The target is a phosphotriesterase from an unclassified Lactobacillus.

Target sequence: MRQFKFRDWGTKPRTMLRFIKPGDIFSFQIEDNLFGFGQIIADSMMGHSAEIFDYFNSSPEISKDNIIGAKRLISPIILDSYTLFDNKLEGDWRIIGHEENYKPKDVDGFFFKYGDPISKKVDLLGSVTSTNAKEAEKYPYYTSQSDHDIKNLIQLQSLENGTNN

Starting minibinder sequence: MRRPRIRPIDPPGFVDPRYELSVLGEAYIGTARFLYYFAIDLLGLEDPPDLDDDEDDESIEAKIEELLRRWEARQ

Co-folded model of the target and the binder:
Amino acid sequence: MRQFKFRDWGTKPRTMLRFIKPGDIFSFQIEDNLFGFGQIIADSMMGHSAEIFDYFNSSPEISKDNIIGAKRLISPIILDSYTLFDNKLEGDWRIIGHEENYKPKDVDGFFFKYGDPISKKVDLLGSVTSTNAKEAEKYPYYTSQSDHDIKNLIQLQSLENGTNN
Amino acid sequence: MRRPRIRPIDPPGFVDPRYELSVLGEAYIGTARFLYYFAIDLLGLEDPPDLDDDEDDESIEAKIEELLRRWEARQ
């Protein structure tokens, strides 16, 4: 049984990088009355791998049932965890909960490439293995996503889903 | 042999413009602010100062260049 602990948006306005852990639930403010949500999958050399839920709310609150029922809005990404969560000023991204005894699911088959030339790939759990440029043609580059990057990816996904047909 | 460097890869005026950090035979892409702290951790550098919250990308880029220069001098 999946068990969660939650915190109010105002309780913890920043989280230092070393305290972000797999299973943490986060929220991010898109507009005055629009918040997105996601979950940290694992540590990564370039930040944290994470999934963004297809659930949105007018406030930074999400229930256990919302999390369990949610799907990934986009393919998992690497978060720029330092600049998103560890801002000295109050930021738009906050850790609002944690899943106890978290075990990430649906993590196989996702890779990010890097190297000059391309020679390495990183999975969602942070494991690095060898690759080459031909194999890695389909892998996204291993780079952390900023607030703007992520909000742009969400907007593009909305267009692809036909909300602007 | 490639010298360690940082360079912008997005045009001026982009929101959260990306940079390329080249060091230890690898290239890493991220924002300047992220790469500053990433380089400190990757290279094992001693307690460099925190960036100001309002520090702009050009200032951060210059600080990364100084970190790389000091690291290279110790090799």

Nothing here is measured in the laboratory: structures and binding outcomes alike are computational predictions.

## Round 1: D16S

Does D16S reduce the binder's affinity for the target?

Result: Yes, predicted affinity decreases. The binder's Asp16 sits in a loop and hydrogen-bonds to the target's Ser146. The serine variant cannot be placed reliably on the target, so its contacts are unknown. A shorter, uncharged side chain may be a poorer partner for Ser146. The starting sequence remains the working design.

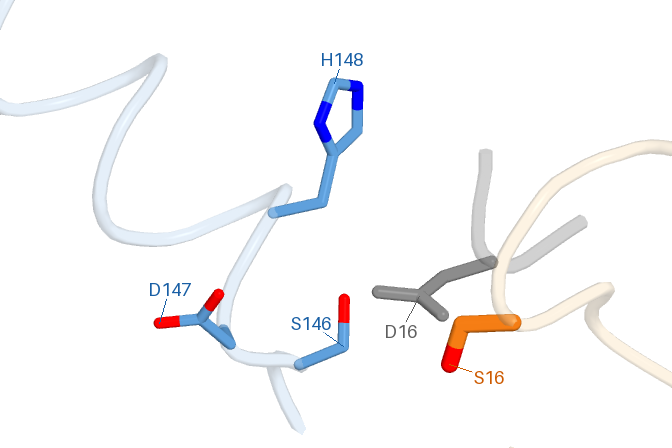
D16S near the target's Ser146, Asp147 and His148, with the old side chain in gray, the new one in orange and target residues in blue. Throughout, dashed lines are the polar contacts of just the one model drawn; the text counts only contacts that most of the models share.

## Round 2: G30L

Would we anticipate that the G30L variant binds less well than the working design?

Result: Yes, weaker binding is predicted. Gly30, in the binder's third strand, only grazes the target's Thr143, and with leucine the modelled complex becomes uncertain. There may be too little room for a bulky side chain. We keep glycine.

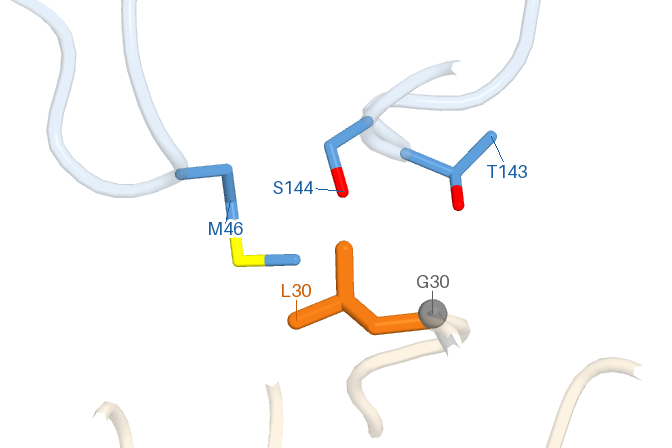
G30L laid onto the earlier design's pose, beside the target's Met46, Thr143 and Ser144.

## Round 3: R2Q and Y37T

Does a variant with R2Q and Y37T retain less affinity than the working design?

Result: Yes, it is computed to retain less. The binder's loop residue Arg2 forms a salt bridge with the target's Asp116, while Tyr37, in its first helix, rests against the target's Tyr82. The variant has no dependable docked position. Losing either the charge or the aromatic ring could be responsible, and neither substitution is kept.

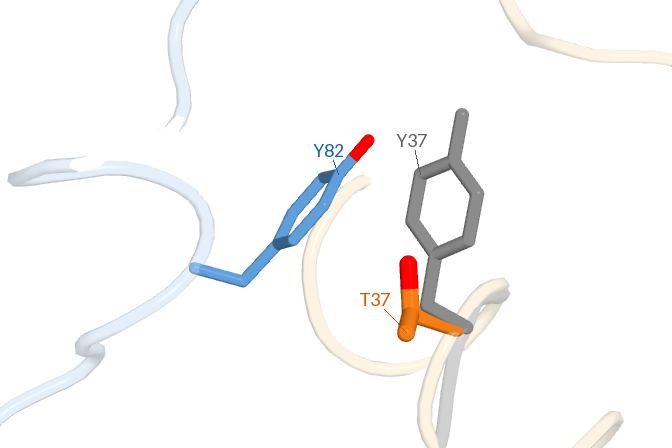
Y37T laid onto the earlier design's pose, beside the target's Tyr82.

## Round 4: A27D

In terms of binding, is A27D an improvement or a regression?

Result: A predicted regression. Ala27, in the binder's third strand, lies just within reach of the target's Asp116 and Tyr141. How the variant would sit is unclear, but a new negative charge so near Asp116 would plausibly be repelled. Alanine stays.

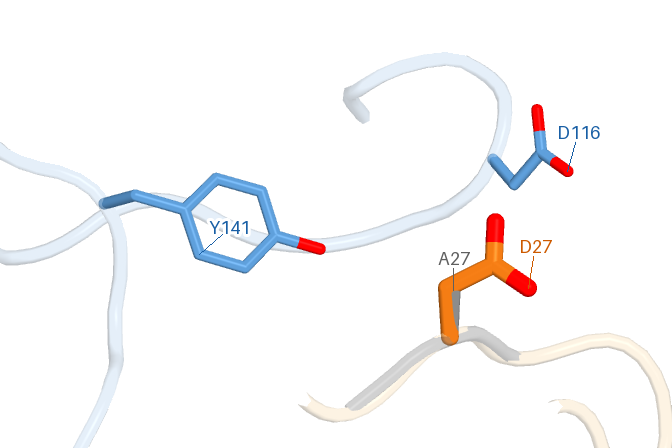
A27D laid onto the earlier design's pose, beside the target's Asp116 and Tyr141.

## Round 5: I29A

If we make I29A, do we lose affinity?

Result: Yes, predicted affinity falls. Ile29, also in the binder's third strand, leans on the target's Tyr141 and makes a backbone hydrogen bond to its Thr143. The alanine variant yields no trustworthy complex. Since alanine offers the same backbone, the likelier cost is the missing hydrophobic side chain. The working design is unchanged.

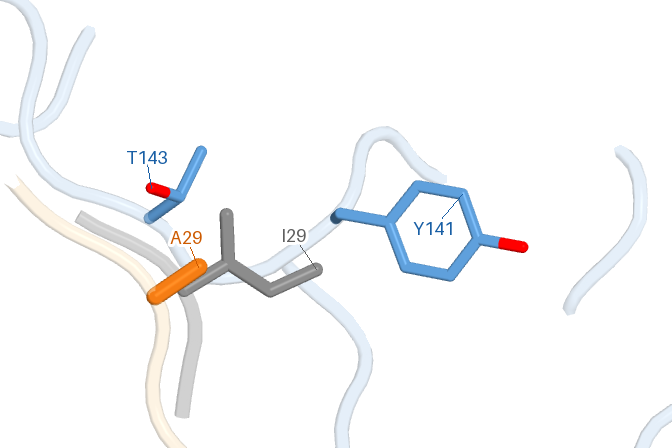
I29A with the target's Tyr141 and Thr143.

## Round 6: L51V

Would L51V be a step backward for this binder?

Result: No, the prediction is more like standing still. Neither leucine nor valine at this binder loop position makes lasting contact with the target, which probably explains the indifference. We stay with Leu51.

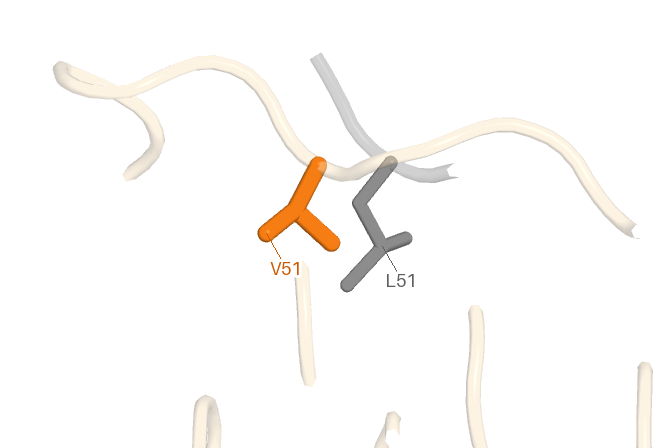
L51V, with no target residue close enough to be drawn.

## Round 7: E20Q and E26D

Do E20Q and E26D together reduce the binder's affinity?

Result: No, predicted affinity increases greatly. Glu20, in the binder's second strand, has no stable partner on the target, whereas Gln20 hydrogen-bonds to the target's Asp116. An amide can donate a hydrogen bond to a carboxylate that glutamate would tend to repel.

In the third strand, Asp26 preserves Glu26's contact with the target's Tyr114 and its salt bridge to Lys120, and now also nestles against that lysine. The binder's Ala27 settles onto the target's Gly115 and Asp116. We cannot divide the credit between the substitutions, and both enter the working design.

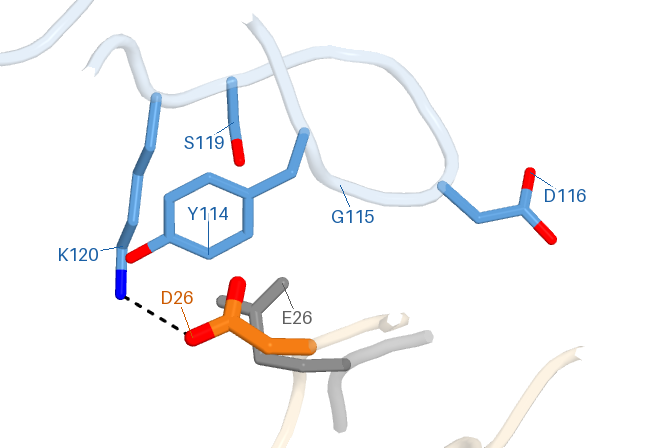
E26D among the target's Tyr114, Gly115, Asp116, Ser119 and Lys120.

## Round 8: V15Q

Should we expect the V15Q variant to bind less well than the new working design?

Result: Yes, much weaker binding is expected. The binder's loop residue Val15 lies against the target's His148. Glutamine keeps that contact and adds a hydrogen bond, and the binder's Asp50 gains a salt bridge to the target's Lys88. However, the binder's Arg18 loses hydrogen bonds to the target's Thr143 and Ser144 backbone, and Ala27 leaves the target's Gly115. The longer polar side chain may unsettle its neighbours. Valine stays.

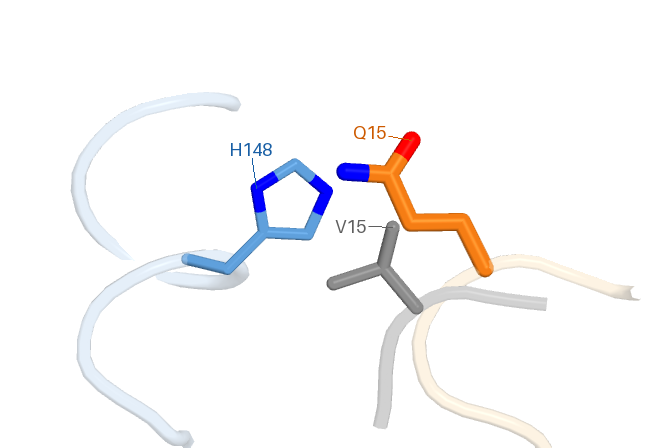
V15Q beside the target's His148.

## Round 9: Q20H and Y28W

Does a variant carrying Q20H and Y28W hold less affinity than the working design?

Result: Yes, it is predicted to hold far less. The binder's Gln20 bonds to the target's Asp116, and Tyr28, in its third strand, fits against the target's Met45, Met46 and Tyr114. With both replaced, no convincing arrangement emerges. Histidine may miss the hydrogen bond, or tryptophan may be too large, but we cannot tell which matters. Both are discarded.

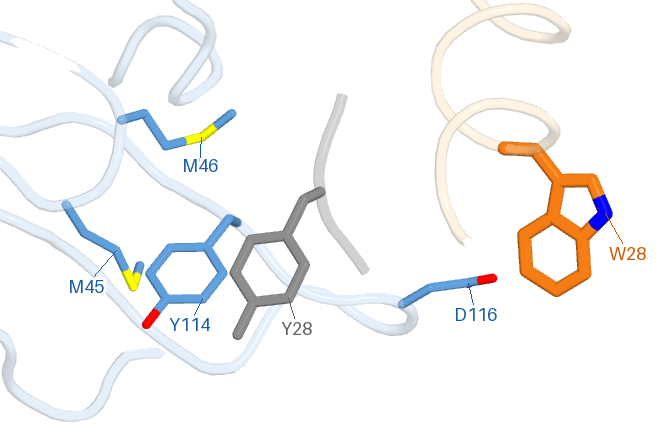
Y28W laid onto the earlier design's pose, among the target's Met45, Met46, Tyr114 and Asp116.

## Round 10: I29L

For binding, is I29L an improvement or a regression over the working design?

Result: A large predicted improvement. Leucine does what isoleucine does, touching the target's Tyr141 and Thr143 and keeping the backbone hydrogen bond to Thr143. The gains lie elsewhere: the binder's Pro11 now meets Tyr141, and its Phe14 meets the target's Thr143 and Gln145, although Asp26 gives up its packing against the target's Lys120. Moving the side chain's branch one carbon outward may let the binder's loop close in. Leu29 joins the working design.

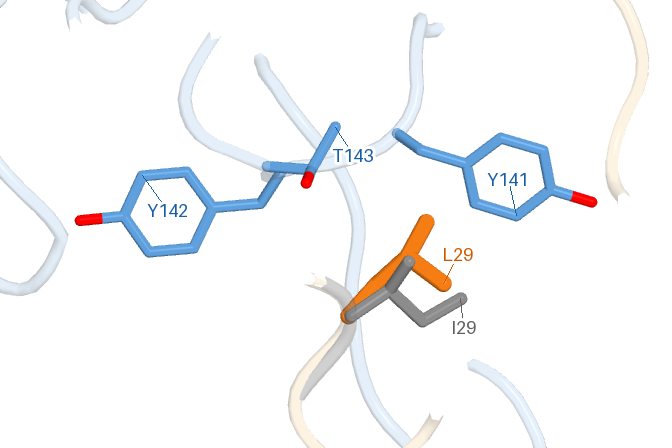
I29L with the target's Tyr141, Tyr142 and Thr143.

## Round 11: L29V

If we now make L29V, do we lose affinity?

Result: Yes, computed affinity falls sharply. Valine keeps both interactions with the target's Thr143 but no longer reaches Tyr141, and the contacts just gained by the binder's Pro11 and Phe14 disappear. New contacts from its Asp26, Tyr28 and Asp50 do not compensate. Taken with alanine and isoleucine, this suggests that the position needs both length and a suitable shape. We keep leucine.

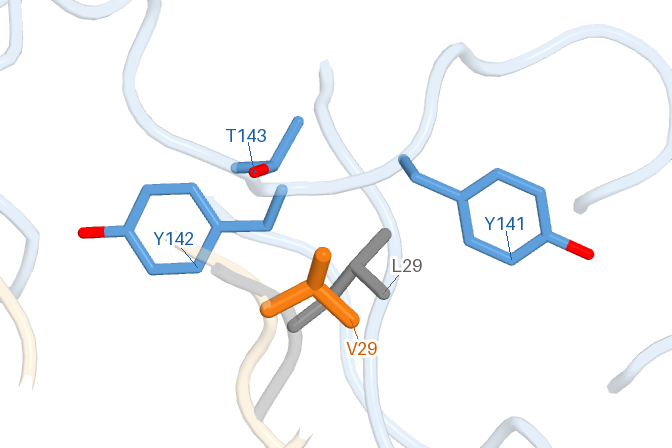
L29V with the target's Tyr141, Tyr142 and Thr143.

## Round 12: D16S and Y28F

Would D16S with Y28F be a step backward?

Result: Yes, predicted binding worsens greatly. The binder's Asp16 now hydrogen-bonds to the target's Ser146 and His148 and, through its backbone, to Asp149, despite their like charges. The binder's Tyr28 lies against the target's Met45 and Tyr114. The variant's placement is too uncertain to read. D16S is already unfavorable alone in round 1, so we cannot say whether removing the tyrosine hydroxyl costs anything. Neither is carried forward.

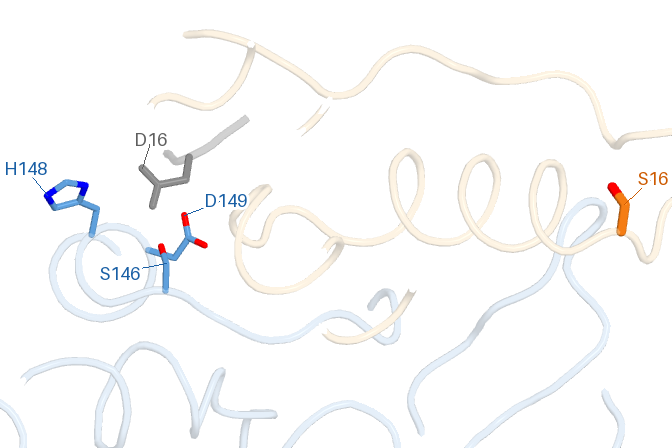
D16S laid onto the earlier design's pose, near the target's Ser146, His148 and Asp149.

## Round 13: R18N

Does R18N lower the binder's affinity for the target?

Result: Yes, modelled affinity drops steeply. From its binder loop, Arg18 hydrogen-bonds to the target's Thr143 and Ser144 backbone and forms a salt bridge with Asp149. The asparagine variant gives no reliable complex to inspect, but a short, neutral side chain probably cannot span those partners or replace the charge. Arginine stays.

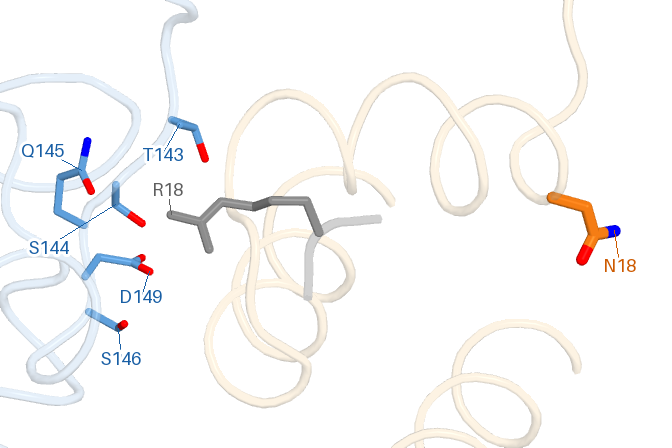
R18N laid onto the earlier design's pose, near the target's Thr143, Ser144, Gln145, Ser146 and Asp149.

## Round 14: R33Y

Would we anticipate weaker binding from the R33Y variant?

Result: No, comparable binding is predicted. Arg33, in the binder's first helix, now only brushes the target's Thr83 and Asn87, and tyrosine brushes Thr83 alone. Such a peripheral position appears to contribute little either way. The working design keeps Arg33.

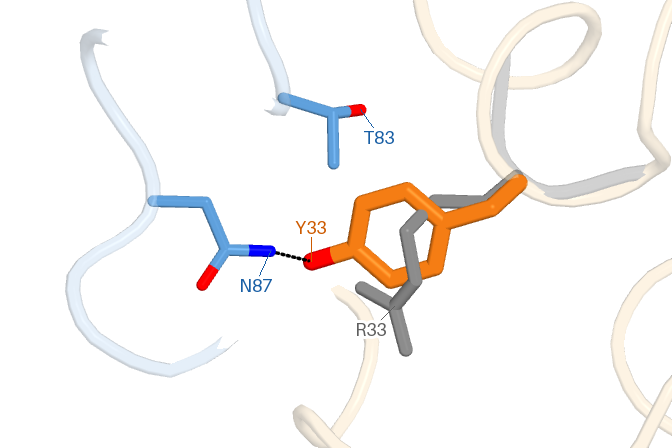
R33Y near the target's Thr83 and Asn87.

## Round 15: F34E

Is F34E an improvement or a regression in binding?

Result: A large predicted regression. Phe34, in the binder's first helix, presses against the target's Met46, Asp80 and Ser144. Glutamate still touches the first two and hydrogen-bonds to Ser144, but it brings a negative charge close to Asp80. Elsewhere, the binder's Ala27 gains a backbone hydrogen bond with the target's Gly115, while its Phe14 loses the target's Asp149. Repulsion and the lost ring probably outweigh the new bonds. We keep phenylalanine.

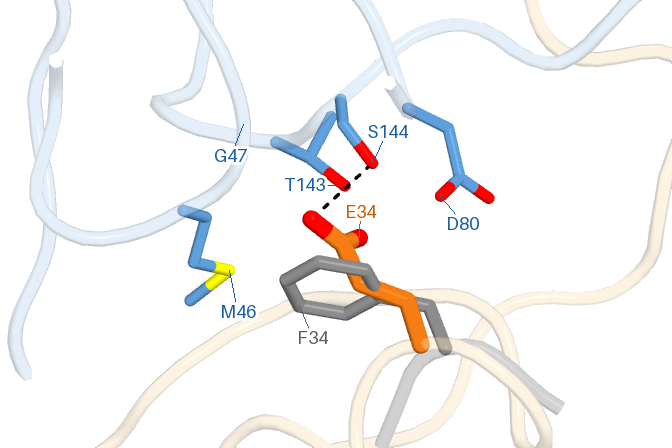
F34E among the target's Met46, Gly47, Asp80, Thr143 and Ser144.

## Round 16: R18Y

If we make R18Y, do we give up affinity?

Result: Yes, a great deal, by prediction. Tyrosine reaches the same target residues as arginine, resting on Thr143 and hydrogen-bonding to Asp149 and the Ser144 backbone. But the salt bridge and the hydrogen bond to Thr143 are gone, as is the backbone bond from the binder's Asp16 to Asp149. Added contacts at the binder's Asp26 and Ala27 do not rescue it. Both neutral replacements fare badly, suggesting that the positive charge matters. Arg18 remains.

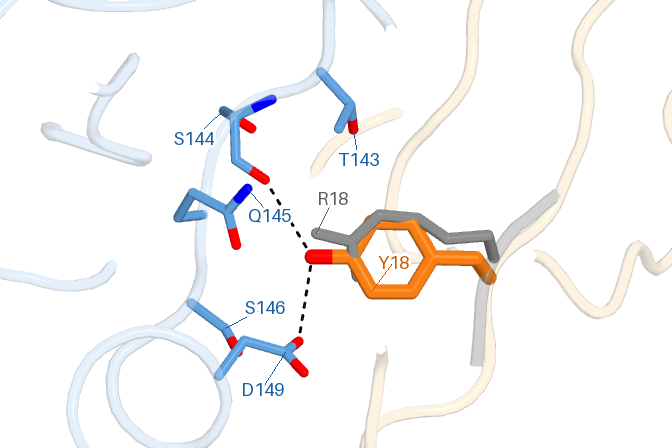
R18Y near the target's Thr143, Ser144, Gln145, Ser146 and Asp149.

## Round 17: F14T

Would F14T set this binder back?

Result: Yes, predicted binding becomes much worse. The binder's loop residue Phe14 spreads across the target's Thr143, Gln145 and Asp149, while threonine makes no persistent contact. The binder also loses Arg7's salt bridge to the target's Asp116, Pro11's contact with Tyr141 and Val15's backbone hydrogen bond to Asp149. The ring seems to anchor this whole stretch, and it stays.

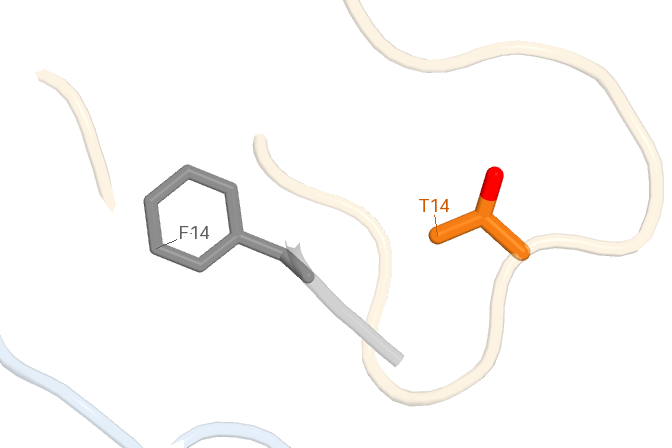
F14T with the old binder laid onto the new pose and no target residue close enough to be drawn.

## What the target asks of a binder

The best design overall carries E20Q, E26D and I29L, and is predicted to bind far better than the starting sequence.

Final sequence: MRRPRIRPIDPPGFVDPRYQLSVLGDAYLGTARFLYYFAIDLLGLEDPPDLDDDEDDESIEAKIEELLRRWEARQ

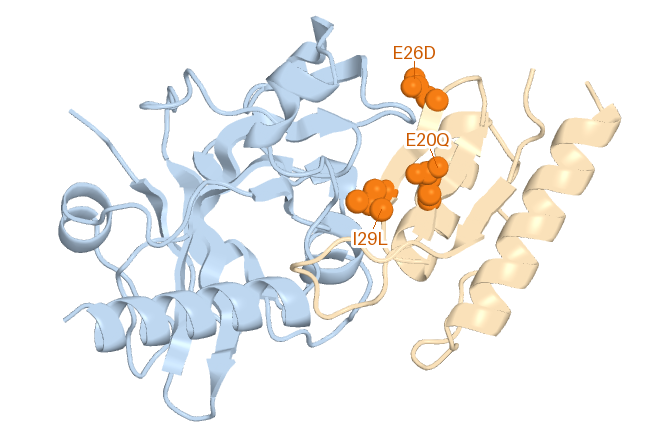
The final complex, with the target in pale blue, the binder in pale orange and the side chains that differ from the start as orange spheres.

The predictions favor a binder loop fitted to the target's surface from Thr143 to Asp149. On the binder, that means an aromatic ring at 14, a compact hydrophobic valine at 15, an aspartate to accept hydrogen bonds at 16, and a long, positively charged arginine at 18.

In the binder's strands, they favor Gln20 and Asp26 as a pair, facing the target's Asp116 and Lys120, with small residues at 27 and 30 and leucine at 29 against the target's Tyr141 and Thr143. The binder's aromatic Tyr28, Phe34 and Phe38 cover the patch around the target's Met45 and Met46, and its Tyr37 meets the target's Tyr82, though of these only Phe34 is tested alone. Binder positions 33 and 51 tolerate the substitutions tried, without gain.

The predictions disfavor acidic side chains at binder positions 27 and 34, near the target's Asp116 and Asp80, along with bulk at 30 and smaller side chains at 14, 16, 18 or 29. They also argue against gaining a hydrogen bond, as glutamine does at 15, at the expense of the contacts around it.